The target is a gamma-glutamylcyclotransferase family protein from Chromadorea, or possibly one domain of it.

Target sequence: MARCSETIETAMASKHLVFVYGTLKRNEPNHRVMANEIRGTASFEGTARMTQRYPLIVSTKFNIPFLLKDAGKGELVEGELYTVDDAKLLELDELENHPHFYVRHRETFDLLTDKNNDVVSGQTTAWVYQLPTWTEALLAEGTEPLKCYSSKGSHGREYVERWVCGS

Starting binder: MKNVRVRIFKIETSADLAFVRMEINGKEVGAFFPYPPGAETASAAFGQKLRLFSFRSEEEKEEFVRQVVERVLEELQELRRQ

Predicted starting complex, target first:
Amino acid sequence: MARCSETIETAMASKHLVFVYGTLKRNEPNHRVMANEIRGTASFEGTARMTQRYPLIVSTKFNIPFLLKDAGKGELVEGELYTVDDAKLLELDELENHPHFYVRHRETFDLLTDKNNDVVSGQTTAWVYQLPTWTEALLAEGTEPLKCYSSKGSHGREYVERWVCGS
Amino acid sequence: MKNVRVRIFKIETSADLAFVRMEINGKEVGAFFPYPPGAETASAAFGQKLRLFSFRSEEEKEEFVRQVVERVLEELQELRRQ
Repeated sequence: MARCSETIETAMASKHLVFVYGTLKRNEPNHRVMANEIRGTASFEGTARMTQRYPLIVSTKFNIPFLLKDAGKGELVEGELYTVDDAKLLELDELENHPHFYVRHRETFDLLTDKNNDVVSGQTTAWVYQLPTWTEALLAEGTEPLKCYSSKGSHGREYVERWVCGS
Repeated sequence: MKNVRVRIFKIETSADLAFVRMEINGKEVGAFFPYPPGAETASAAFGQKLRLFSFRSEEEKEEFVRQVVERVLEELQELRRQ
């Protein structure tokens, strides 16, 4: 992939659609990254579901959600769609260590609800961050595949906040 | 910023992650790094924490990152060998 695949010809486009499924969701520990407007903007657009199955697990002793790029396994993961500007996309890339740990790809999503929580239909494409490779230990230490992540879900695995250390 | 002082207090590993607690030029920082480490992935993992520091130029920032990553990578590689 080119280093800046959307660079010159899409420089006029300042908005990107991003699907989040983990700690960035509303009412989850890192949502403030989406809500904070110091480094760019993110607007909640609604909820959606992936059209391809992928395993979403909570793993490691740090209880981090991982969406594994293992198509056809796991569940049709549900999450939230946000429109973000270039600055926010860069902030998300830094948070996810893209492309050196998580890698974002465009995927297709079924729309579930809009920003007013009204049921809608249709499909869209959006960026989503996935873990492209993993060790067997990640699977062994992880939950069963989930359809929807919650930091306070029945898996009993409290999220370890990264901001507590070094802010 | 020619010499960056890095003191690593604790490394905790779990599957594909290492959490490293350290002090960099007197400032306490905790950061996740991919584990086992590659040089490229260790370098990129520190990027989010750069907001905690000020730099006078891009060159100063790059040298800062290089020195921190070099030190962390040495420790993670040593840990791996154990």

Every structure and binding effect here is a computed estimate, presumably reasonable but never measured.

Binding-wise, the Ala44→Val candidate is predicted to be about unchanged. The side chain trades contact with target His100 for Asn97, while binder Asp16 reaches target Phe101 and binder Thr41 gains a backbone hydrogen bond to target Asn97. The rearrangement brings no clear benefit, so the starting design remains the incumbent.

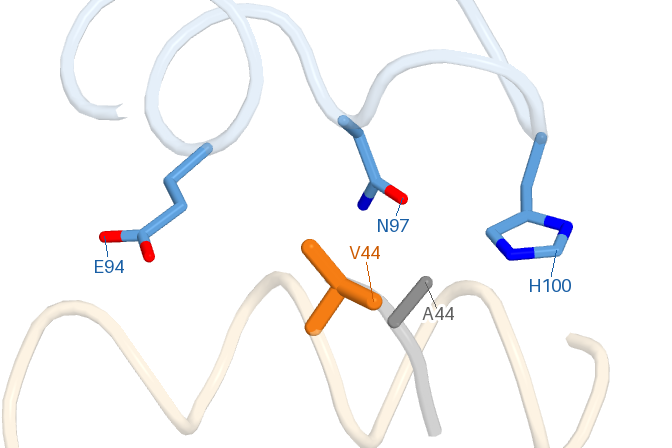
Ala44→Val, with the old side chain in gray, the new one in orange, and target Glu94, Asn97 and His100 in blue. Each close-up shows one of several predicted models, with close polar atoms joined by dashes; the discussion ignores those that don't recur across predictions.

Given Ala31→Val, the binder is expected to bind better. Neither side chain makes lasting contact with the target from this spot on the third strand, so the contacts don't explain the gain. Valine's preference for β-strands may help steady the sheet. Val31 is carried forward.

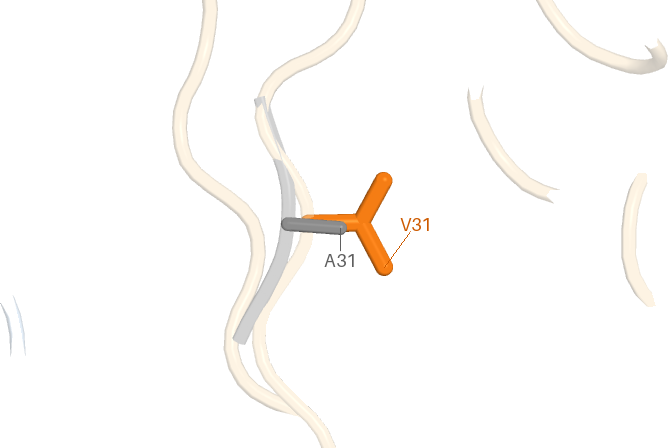
Ala31→Val, with no target residue near enough to draw.

The call for Phe19→Leu/Lys49→Ile is that predicted binding goes down. On the binder's second strand, Phe19 lies against target Phe62, Arg162 and Val164, whereas leucine reaches only Phe62. Binder Glu12 also loses its salt bridges to target Lys61 and Arg162. Loop residue Lys49 only grazed the target, so I suspect the missing ring, though the two substitutions aren't tested separately.

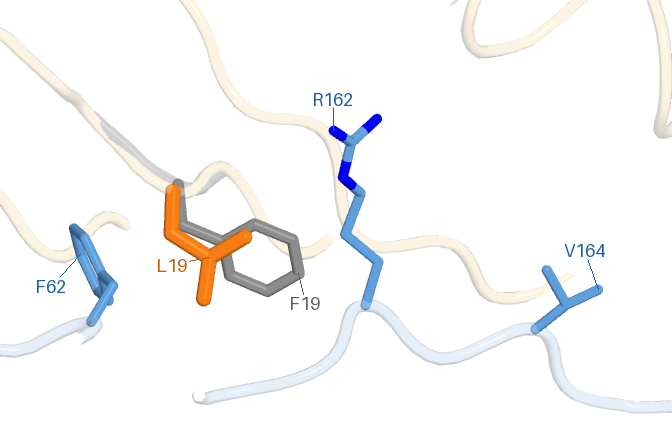
Phe19→Leu beside target Phe62, Arg162 and Val164.

Following Ala45→Glu/Gln48→Leu, the modelled binder holds on less tightly. Its loop leucine adds target Val33 to an existing Leu95 contact, but binder Ala44 leaves target His100. The new fourth-strand glutamate sits at the edge of target Glu94, where like charges may repel. The pair is dropped.

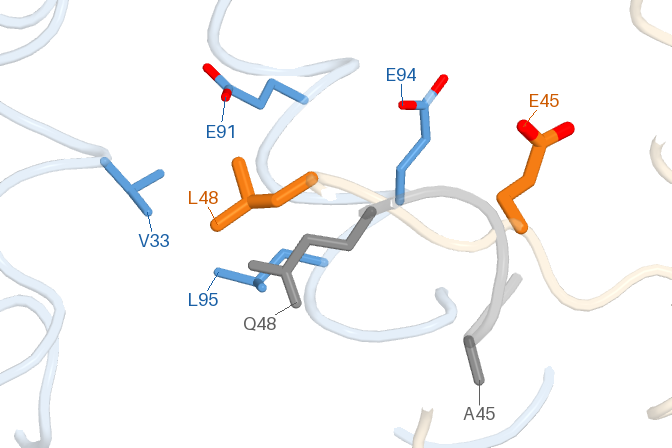
Ala45→Glu/Gln48→Leu near target Val33, Glu91, Glu94 and Leu95, with the old binder overlaid on the new pose.

Against the incumbent, Ser14→Gln/Gly30→Met is predicted to underperform badly. On the binder's first strand, Ser14 nestles against target Thr60, Lys61 and Phe62, hydrogen bonding to the Lys61 backbone and to Glu141. Binder Gly30 merely brushes target Val164. The candidate cannot be placed reliably; glutamine may be too long for the serine's niche, though methionine could contribute.

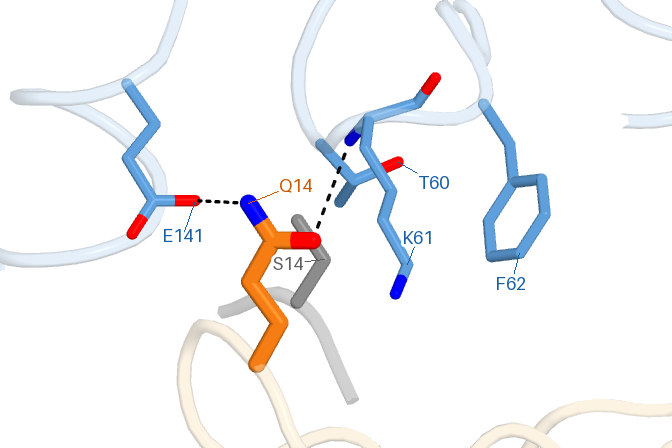
Ser14→Gln with target Thr60, Lys61, Phe62 and Glu141.

The short version for Pro34→Ala/Leu52→Gln: little change in expected binding. Alanine keeps the third-strand proline's contact with target Phe101, and loop position 52 has no stable partner before or after. The incumbent stays.

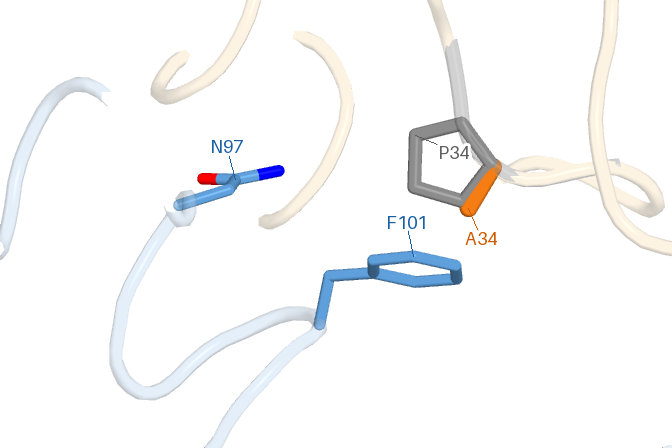
Pro34→Ala beside target Asn97 and Phe101.

In predicted binding, the Ser14→Asn/Thr41→Gln candidate is severely impaired. It alters both the hydrogen-bonding serine and a loop threonine that rests on target His100, and no trustworthy bound arrangement emerges. Even asparagine may crowd position 14, although its effect can't be separated from the loop change.

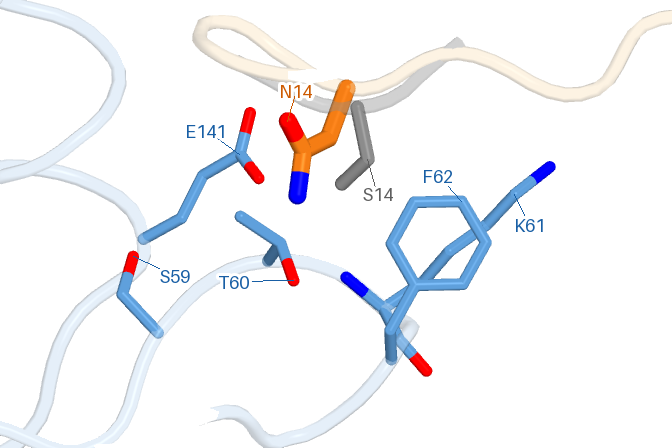
Ser14→Asn laid onto the earlier design's pose, with target Ser59, Thr60, Lys61, Phe62 and Glu141.

With Asp16→Glu/Ala44→Leu, the binder is expected to bind worse. The longer loop acid keeps its hydrogen bonds to target Thr135, and the leucine meets target Asn97 in place of His100. Farther off, binder Glu12 loses its packing and salt bridge with target Lys61, which may outweigh the new contacts elsewhere.

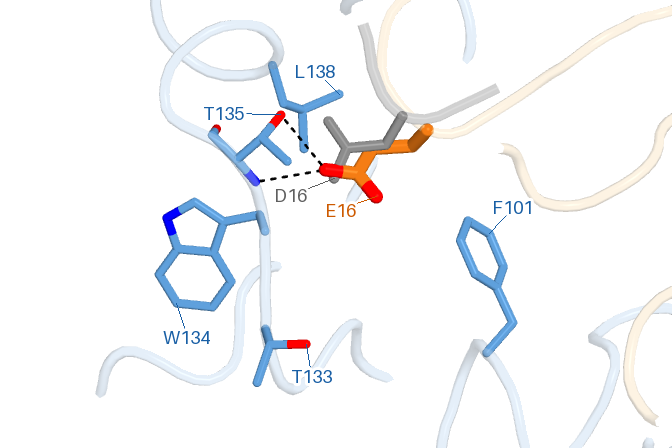
Asp16→Glu among target Phe101, Thr133, Trp134, Thr135 and Leu138.

For Thr13→Trp/Phe32→Val, the call is a steep drop in computed binding. Binder Phe32, on the third strand, spans target Phe62, Ile64 and Arg162, while binder Thr13 hardly meets target Lys61. Valine probably cannot fill the ring's space, but with two changes and no dependable pose, that remains an inference.

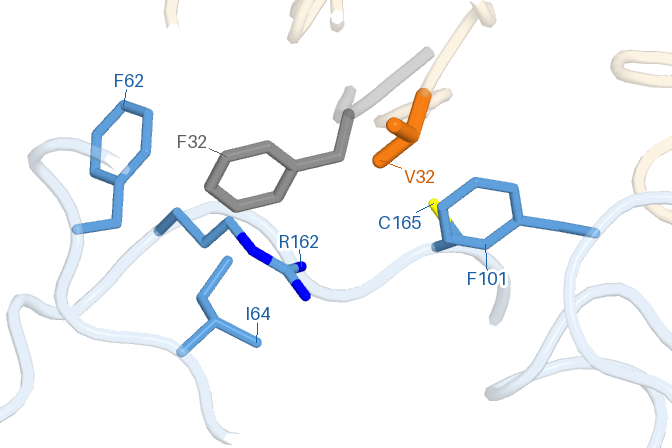
Phe32→Val with target Phe62, Ile64, Phe101, Arg162 and Cys165.

After Pro34→Arg/Ala44→Val, the binder is predicted to grip more tightly. The arginine keeps contact with target Phe101 and adds a hydrogen bond to Thr133, while the valine's backbone bonds to target Asn97. The pose shifts: binder Glu40 and Thr41 leave target His100, and new contacts form with target Thr60, Thr135 and Glu141. Val44 alone was neutral earlier, which points toward the arginine or the combination. Both join the incumbent.

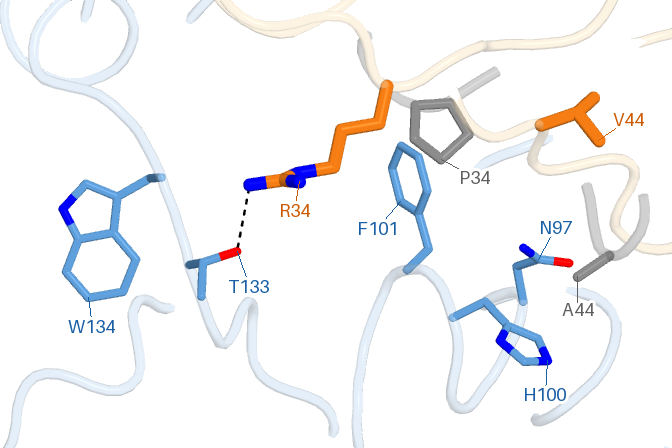
Pro34→Arg/Ala44→Val with target Asn97, His100, Phe101, Thr133 and Trp134.

Glu12→Gln falls far behind the incumbent in the prediction. This first-strand glutamate lies against target Lys61 and Phe62 and forms a salt bridge with Arg162; glutamine keeps only Phe62. Binder Pro36, Pro37 and Ala45 lose contacts too. Because the swap nearly preserves size, it suggests that negative charge is what this basic patch needs.

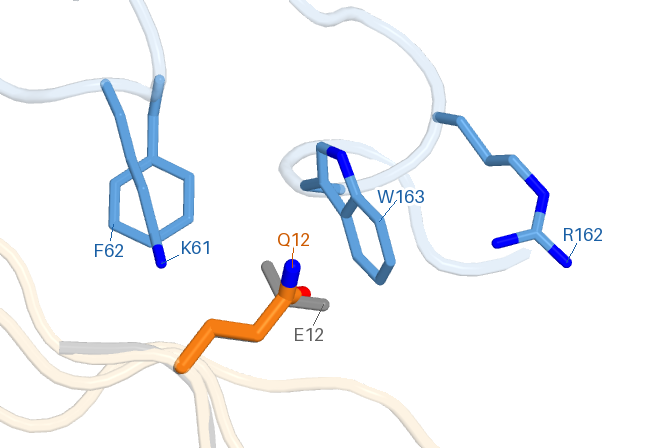
Glu12→Gln beside target Lys61, Phe62, Arg162 and Trp163.

In short, Lys10→Arg/Gln48→Leu gives much better predicted binding. Neither new side chain steadily touches the target, and the glutamine's hydrogen bond to target Glu91 disappears. Elsewhere, binder Phe46 gains target Ile64, binder Ala15 settles against target Glu141, and binder Ala45 exchanges packing for a backbone hydrogen bond to target Asn97. The benefit looks indirect and can't be assigned to either substitution. Both are kept.

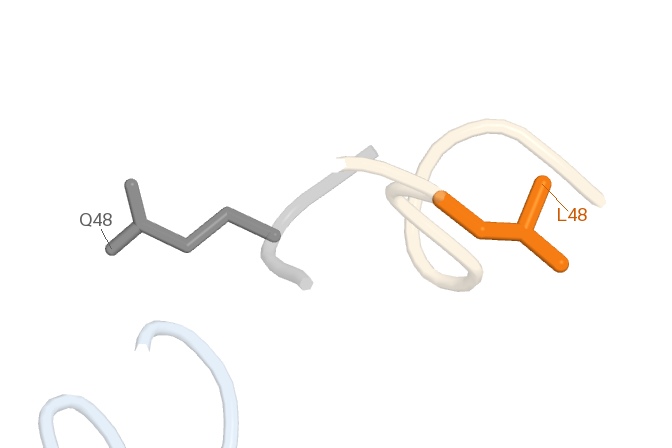
Gln48→Leu, with the old binder overlaid on the new pose and no target residue close enough to show.

On binding, the Glu12→Arg/Lys27→Glu candidate is modelled as impaired. Reversing the charge at position 12 removes the salt bridges to target Lys61 and Arg162, and binder Phe19 and Phe32 also lose that arginine. Third-strand position 27 stays off the interface, making the reversal at 12 the likelier cause.

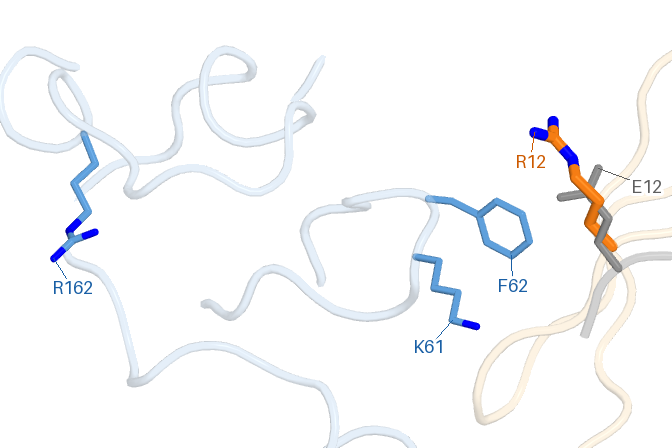
Glu12→Arg with target Lys61, Phe62 and Arg162.

If the binder gets Arg51→Asp, it is expected to bind much as before. The loop arginine touches target Arg39 despite their like charges, while aspartate finds no lasting partner. Relief from repulsion may offset the lost packing, or the position may matter little. Arg51 stays in the incumbent.

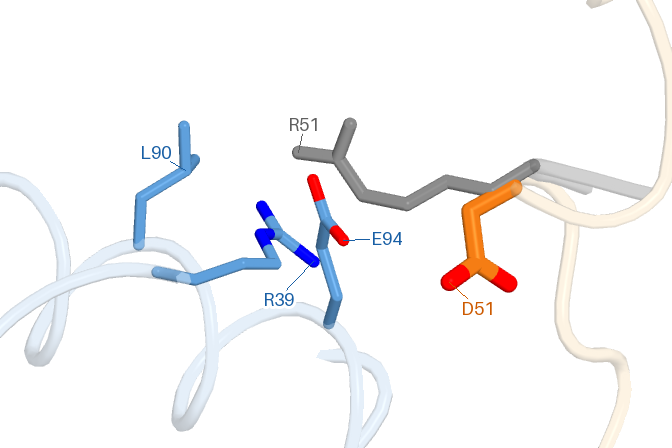
Arg51→Asp near target Arg39, Leu90 and Glu94.

The prediction for Ser14→Tyr/Arg51→His has binding sharply down. Tyrosine still touches target Lys61 and Phe62 but gives up Thr60 and the serine's hydrogen bonds, and binder Asp16 and Leu17 lose contacts nearby. The histidine only skims target Arg39 and Glu94. Since position 51 tolerated aspartate, the bulky ring at 14 is the main suspect.

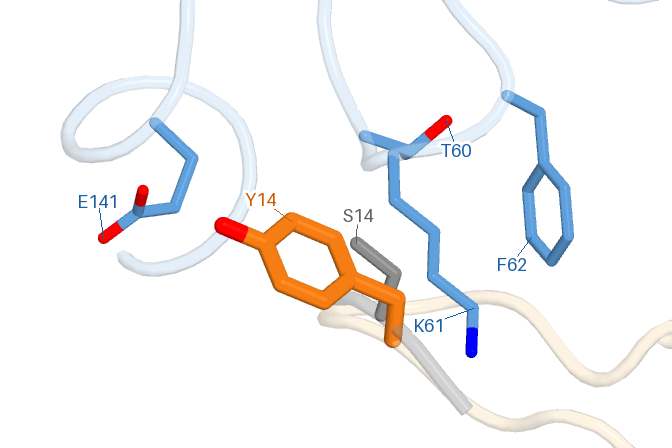
Ser14→Tyr with target Thr60, Lys61, Phe62 and Glu141.

Following Ala45→Ser, the binder is predicted to bind less tightly. Serine touches target Asn97 but loses the backbone hydrogen bond to it, along with the Phe101 contact. Next door, binder Phe46 comes away from target Ile64 and Phe101. A hydroxyl may unsettle this hydrophobic cluster, and new contacts from binder Leu48 and Lys49 apparently don't compensate.

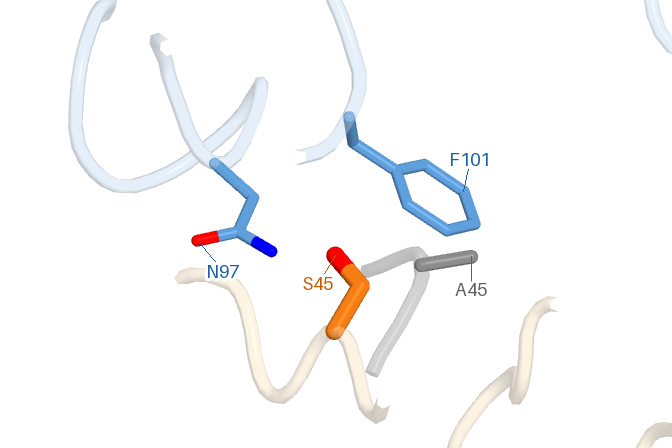
Ala45→Ser beside target Asn97 and Phe101.

Set against the incumbent, Glu12→Phe/Arg34→Tyr is computed to do far worse. The new phenylalanine meets target Phe62 and Trp163, and the tyrosine keeps target Phe101. Gone, however, are the salt bridges to target Lys61 and Arg162 and the hydrogen bonds to Thr133. Aromatic packing seems a poor exchange for those polar links.

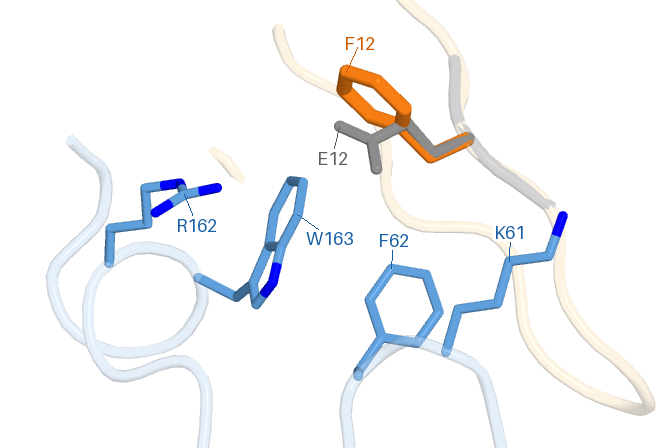
Glu12→Phe among target Lys61, Phe62, Arg162 and Trp163.

Briefly, Ala45→Ile/Leu52→Tyr means worse expected binding. Isoleucine preserves alanine's contacts, and the tyrosine only brushes target Cys165 and Gly166. However, binder Phe46 trades target Ile64 for Leu95, Glu96 and Tyr102, and binder Leu17 loses target Phe101. Extra bulk at 45 may be displacing its neighbours, so far as a paired change can show.

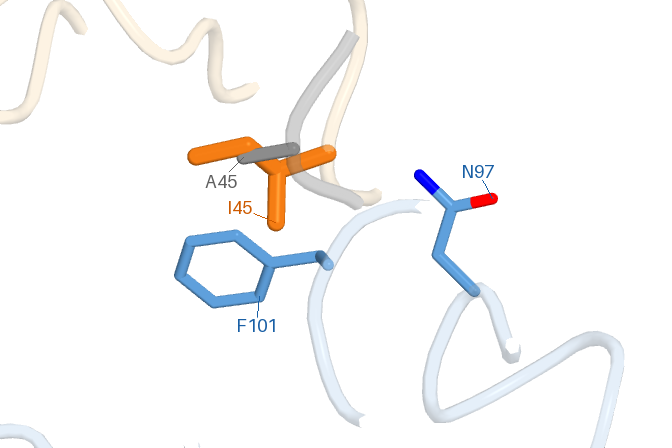
Ala45→Ile beside target Asn97 and Phe101.

The best design overall carries Lys10→Arg/Ala31→Val/Pro34→Arg/Ala44→Val/Gln48→Leu. It is predicted to bind far better than the start, with a confidently modelled interface.

Final binder: MKNVRVRIFRIETSADLAFVRMEINGKEVGVFFRYPPGAETASVAFGLKLRLFSFRSEEEKEEFVRQVVERVLEELQELRRQ

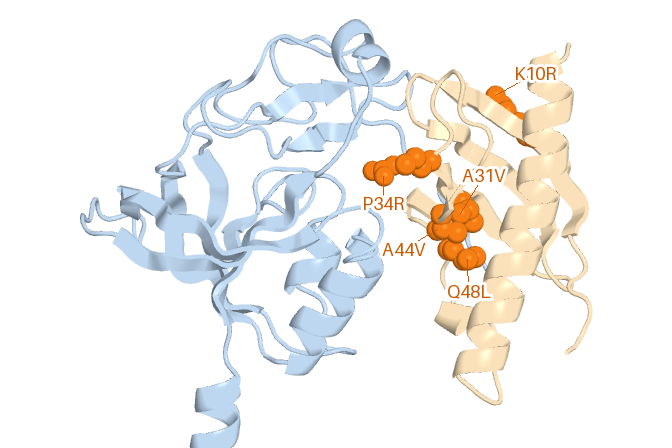
The final complex, with the target in pale blue, the binder in pale orange, and side chains that differ from the start as orange spheres.

The predictions favor a binder with an acid at position 12, facing target Lys61 and Arg162, and a small serine at 14, bonding to the target's Lys61 backbone and Glu141. Binder Leu17 and the rings of Phe19 and Phe32 cover target Phe62, while binder Phe46 lies against target Ile64 and Phe101. Around that core, binder Asp16 and Arg34 hydrogen bond to target Thr135 and Thr133 respectively, and the backbone of binder Val44 and Ala45 meets target Asn97. Binder Val31 and the Arg10/Leu48 pair are also favored, despite having no steady target contact.

The predictions argue against removing the charge at 12 or putting serine at 45. On the less certain evidence of paired substitutions, they also discourage enlarging 14 or 45 and replacing the rings at 19 and 32 with smaller aliphatic side chains.